The target was an Asp23/Gls24 family envelope stress response protein from Eubacteriales.

Target sequence: MDVRNSIDGSLQISNEVVAKIAKLAALEIDGVADVSSGSMQSVRGLLSKASLQKPVTVDLSDGVAVVQVHVIAKYGSKIMPVCAKVQENVKQTIQNMTGITVSRVDVIVAGLEEPAADQHK

Starting nanobody, numbered sequentially along the chain: QVQLVESGGGLVQVGGSLRLSCVVSGSITNMLLMGWYRQAPGKRREMVADITQLGRPLYAGSVKGRFTISRDNAKKTSYLQMNNVKPEDTGVYYCRLFSLLDYWGQGTQVTVSS

All structures and changes in binding described here were computed predictions, and none was checked by measurement.

## Variant 1: L32->R

Binder L32, in CDR1, lay against target I21, L24 and M97. With L32->R, the complex was predicted to be far less stable than with the starting design. The variant could not be placed reliably on the target. The likely reason was the cost of burying a charge among hydrophobic side chains.

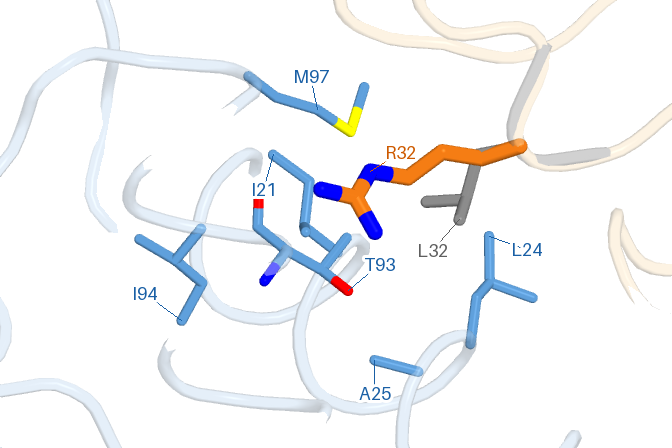
L32->R overlaid on the earlier pose, with the old side chain gray, the new one orange, and target residues including I21, L24 and M97 blue. Here and below, any dashes link polar atoms that lie close in one sampled model; the text counts only contacts that most of the models share.

## Variant 2: L33->F

Next along CDR1, binder L33 touched target L24. The predicted outcome of L33->F for engagement of the target was a large loss. The ring still reached L24, but binder R56 stopped resting on target L27 and traded its hydrogen bond to the backbone of A33 for one to I29. The extra bulk may have disturbed the fit of the neighboring loop.

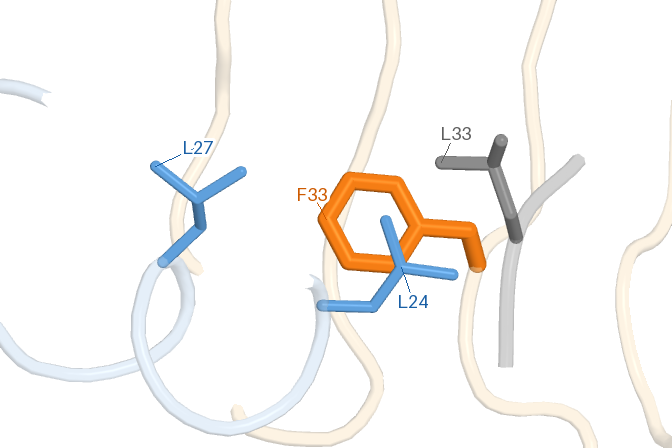
L33->F beside target L24 and L27.

## Variant 3: Y59->I, F98->G and L100->F

In the binder's CDR3, F98 covered target K20, I21 and L24, and L100 touched target M97. Binder Y59, in CDR2, had no consistent contact. Y59->I, F98->G and L100->F together: a far worse binder, by prediction. No dependable binding arrangement emerged. Glycine plausibly left a hollow where the ring had been, but this variant could not apportion blame among the substitutions.

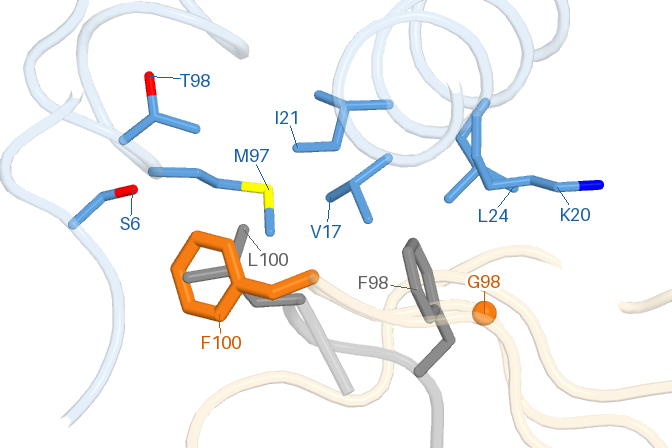
F98->G and L100->F with target residues including K20, I21, L24 and M97.

## Variant 4: N30->R

Binder N30, in CDR1, rested against target M97. I'd call N30->R a loser for predicted binding. The arginine kept the M97 contact and formed a salt bridge with target E28, but binder L54 lost its backbone hydrogen bond to E28, and binder R56 lost its bond to the backbone of target A33. The new charge pair apparently did not repay the disturbance to CDR2. An added contact has to be weighed against whatever it displaces.

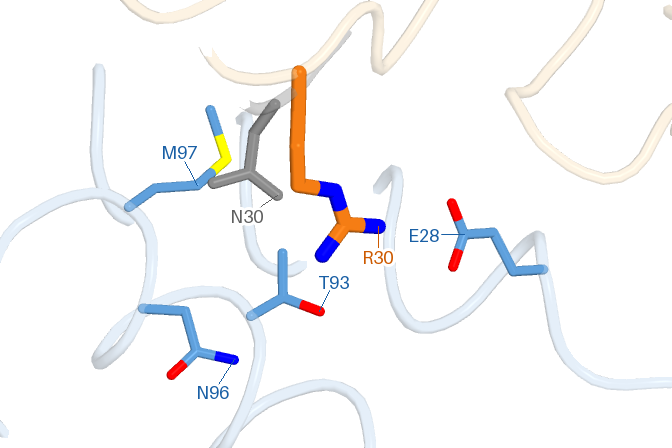
N30->R near target E28, T93, N96 and M97.

## Variant 5: R56->Q

Binder R56, in CDR2, lay along target L27 and hydrogen-bonded to the backbone of L27, V32 and A33. Assuming the binder acquired R56->Q, the complex was expected to be much less stable. Its geometry became uncertain. Glutamine can donate hydrogen bonds, but it probably lacked the reach and the broad, charged tip that let arginine engage several backbone carbonyls at once.

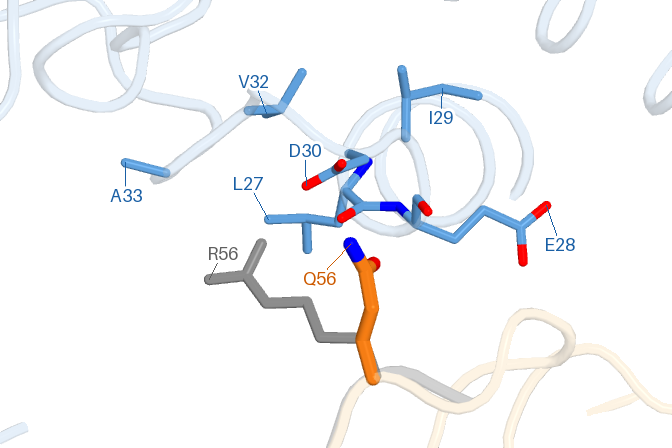
R56->Q overlaid on the earlier pose, near target L27, V32 and A33.

## Variant 6: R56->I

This substitution put a hydrophobic side chain in place of the same arginine, which touched target L27 and bonded to the nearby backbone. The computed outcome of R56->I was a large loss of engagement. No trustworthy position was found for the binder. Isoleucine's side chain cannot make hydrogen bonds, which suggested that a nonpolar surface alone was not enough here.

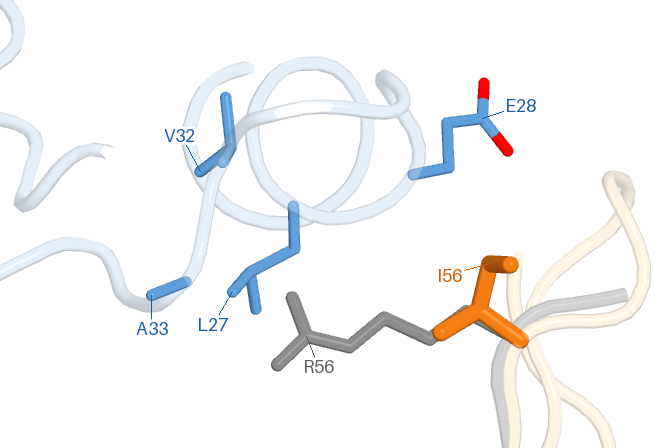
R56->I superimposed on the earlier pose, with target L27, E28, V32 and A33.

## Variant 7: L100->S

Binder L100 leaned on target M97 from CDR3. L100->S: a much worse binder in the prediction. The model did not settle on a convincing complex. Serine is short and polar, so it likely withdrew the hydrophobic cover that leucine had given the methionine.

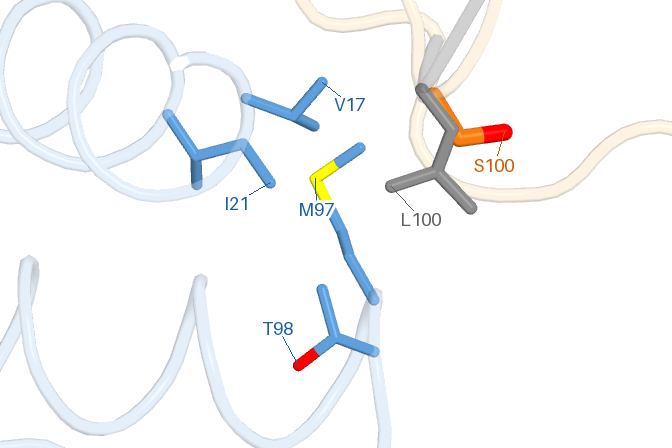
L100->S overlaid on the earlier pose, with target V17, I21, M97 and T98.

## Variant 8: F98->L

The ring of binder F98 spanned K20, I21 and L24 on a target helix. Going by the prediction, I'd call F98->L a heavy loser for binding. The variant's placement was too doubtful for its contacts to be read. Since leucine is also hydrophobic, the site seemed to need the size or flat face of the ring as well.

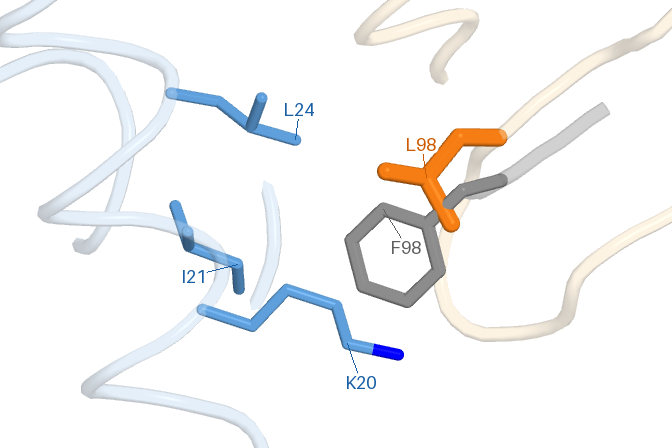
F98->L beside target K20, I21 and L24.

## Variant 9: R96->K

The starting design was still the incumbent, and its R96, in CDR3, sat close to another positive charge, target K20. Once the binder acquired R96->K, the complex was predicted to be more stable, and this variant became the incumbent.

The lysine remained near K20, so the like charges had not been separated. Elsewhere, binder R56 gained a contact with target A33, and binder T52 no longer nestled against target E28. The smaller charged group may have been easier to accommodate, but the contacts did not clearly explain the gain.

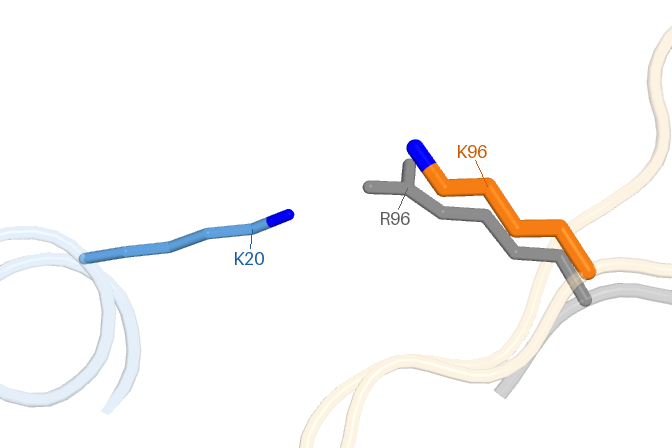
R96->K near target K20.

## Variant 10: L33->A

In the new incumbent, binder L33 still touched target L24. The modelled outcome of L33->A for engagement was a large loss.

Alanine kept a contact with L24, while the surroundings shifted. Binder R56 left target A33, bonded to the backbone of I29 and approached the positive K74. Binder T52 settled back against target E28, and binder K96 moved away from target K20. With both a larger and a smaller residue faring badly at position 33, leucine seemed to act as a spacer of suitable size.

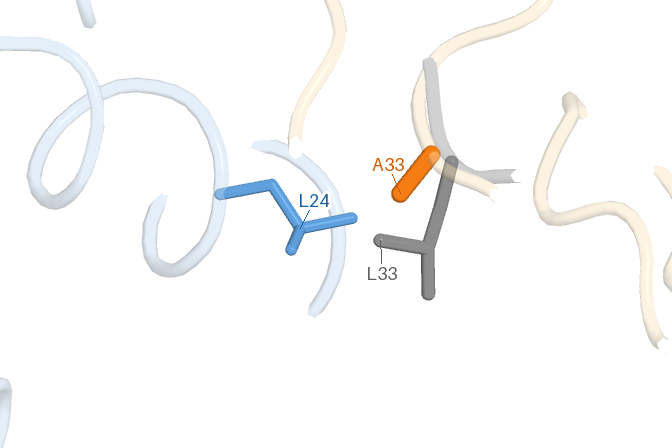
L33->A beside target L24.

## Variant 11: T52->I, Q53->R and L54->R

These CDR2 residues of the binder all met target E28. T52 hydrogen-bonded to it, Q53 and L54 made backbone hydrogen bonds to it, and L54 also lay against it. T52->I, Q53->R and L54->R together: a better predicted binder. All were carried forward alongside K96.

Binder I52 now pressed against target L27 and E28. Both new arginines touched E28, and R53 formed a salt bridge with it and a hydrogen bond to target T93. Binder R56 no longer rested on target A33. Positive charge around the glutamate and a nonpolar neighbor for L27 were both plausible benefits, though this variant could not separate them.

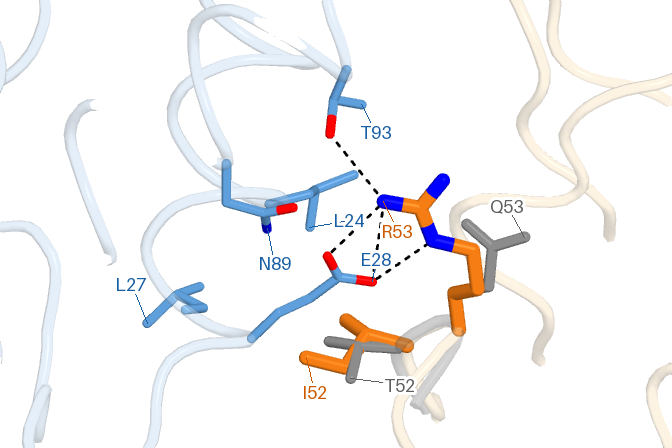
T52->I and Q53->R with target L24, L27, E28, N89 and T93.

## Variant 12: F98->Q

Binder F98 continued to cover target K20, I21 and L24. I'd call F98->Q a loser for computed binding, by a wide margin. Glutamine only grazed K20, binder L100 came away from target M97, and binder K96 was no longer near K20. Together with the leucine result, this suggested that the ring both covered the helix and helped seat the rest of CDR3.

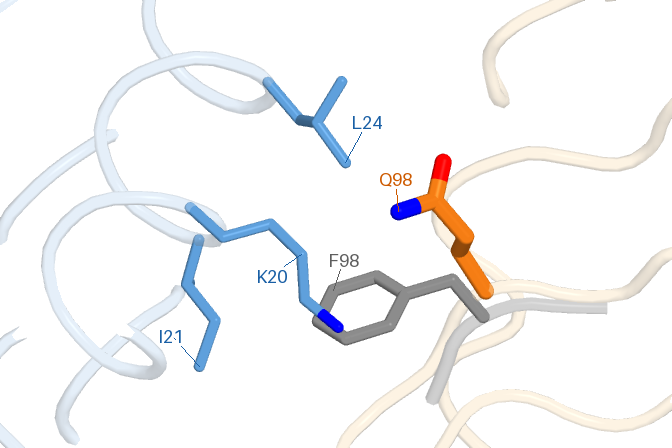
F98->Q beside target K20, I21 and L24.

## Variant 13: R56->M

In this incumbent, binder R56 lay on target L27 and bonded to the backbone of L27 and V32, but it also sat near the like charge of target K74. With R56->M, the complex was expected to be far less stable. No reliable bound structure was obtained. Methionine is long, flexible and uncharged, yet any relief from repulsion was apparently outweighed by the loss of arginine's hydrogen bonds.

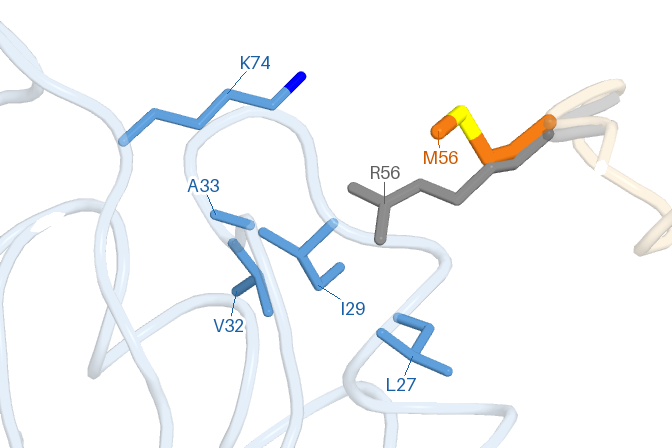
R56->M overlaid on the earlier pose, with target L27, I29, V32, A33 and K74.

## Variant 14: L32->F

Binder L32 now sat among target I21, L24, T93 and M97. The predicted outcome of L32->F was a severe loss of engagement. Where the variant would sit remained unresolved. The ring was probably too bulky or too rigid for the space. Taken with the arginine result, this pointed to a site that selected for shape as well as hydrophobicity.

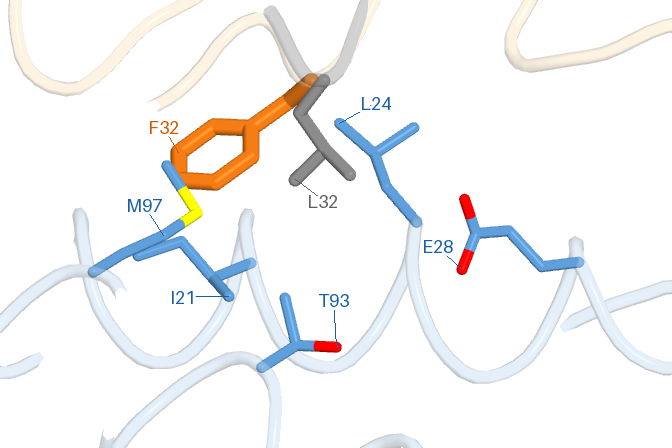
L32->F superimposed on the earlier pose, among target I21, L24, E28, T93 and M97.

## Variant 15: R53->Q

Binder R53 lay against target E28, formed a salt bridge with it and hydrogen-bonded to target T93. R53->Q, a return to the starting residue: a far worse binder than the incumbent, as modelled. The complex had no well-supported geometry.

This reversion isolated position 53 and showed that arginine mattered once binder I52 and R54 were present, probably through its charge and reach. Glutamine had been tolerated beside the original neighbors, so its effect seemed to depend on context.

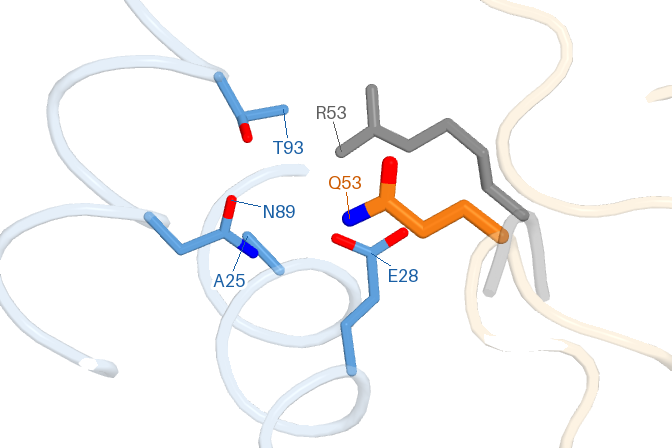
R53->Q overlaid on the earlier pose, with target A25, E28, N89 and T93.

## Variant 16: R53->H

Histidine next replaced the binder arginine that linked target E28 and T93. I'd call R53->H a big loser for predicted binding. The variant could not be positioned with any certainty. Histidine is shorter and mostly uncharged at neutral pH, so, like glutamine, it was unlikely to reproduce the salt bridge while also reaching T93.

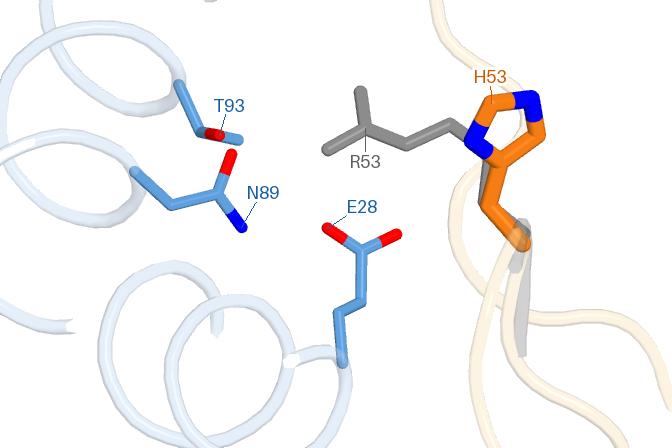
R53->H superimposed on the earlier pose, near target E28, N89 and T93.

## Variant 17: L58->I

Binder L58, in CDR2, made no persistent contact with the target. Assuming the binder acquired L58->I, the complex was predicted to be more stable, and the substitution was kept. Isoleucine made no lasting contact either, so direct interactions did not explain the gain. Its branching close to the backbone might have steadied CDR2, but that remained conjecture.

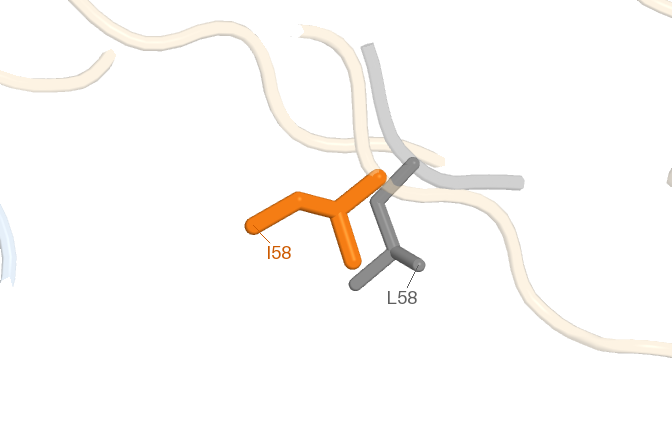
L58->I, with no target residue close enough to be drawn.

## The resulting design

Variant 17 was the best design overall. It carried T52->I, Q53->R, L54->R, L58->I and R96->K, and was predicted to bind far better than the starting nanobody, with a confidently modelled interface.

Final sequence: QVQLVESGGGLVQVGGSLRLSCVVSGSITNMLLMGWYRQAPGKRREMVADIIRRGRPIYAGSVKGRFTISRDNAKKTSYLQMNNVKPEDTGVYYCKLFSLLDYWGQGTQVTVSS

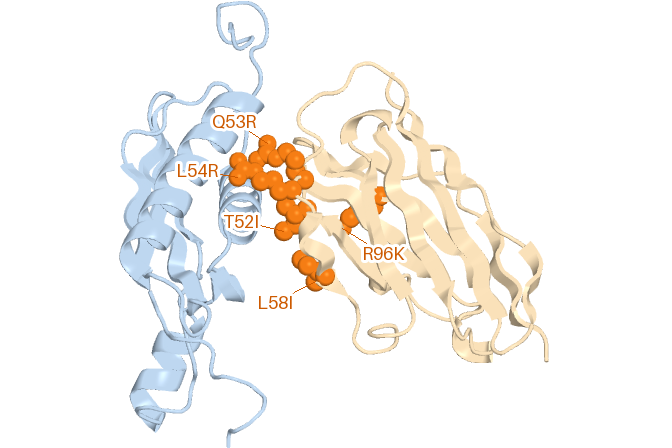
The whole final complex, with the target pale blue, the binder pale orange and the side chains that differ from the start as orange spheres.

## What the target wanted from a binder

The predictions favored closely fitted hydrophobic side chains over the helical surface formed by target I21, L24 and M97. On the binder, that meant leucine at 32, 33 and 100 and phenylalanine at 98. At the margins, binder N30 touched target M97, and binder D102 formed a salt bridge with target K20, although D102 was never varied.

They also favored arginines in CDR2. Binder R56 bonded to the backbone of target L27, V32 and A33, and binder R53 joined target E28 and T93. Neither tolerated any replacement tried. In the final model, binder I52 lay against target L24, L27 and E28, while binder R54 made a salt bridge with E28 and a hydrogen bond to target N89, though neither substitution was tested alone. Lysine at binder position 96 and isoleucine at 58 were preferred for less clear reasons.

The predictions argued against resizing the hydrophobic side chains at binder positions 32, 33 and 98, against polar residues at 32, 98 and 100, and against giving up arginine at 53 or 56. Positive charge near target E28 was favored when it came from CDR2, but not from binder position 30, where it came at the expense of existing hydrogen bonds.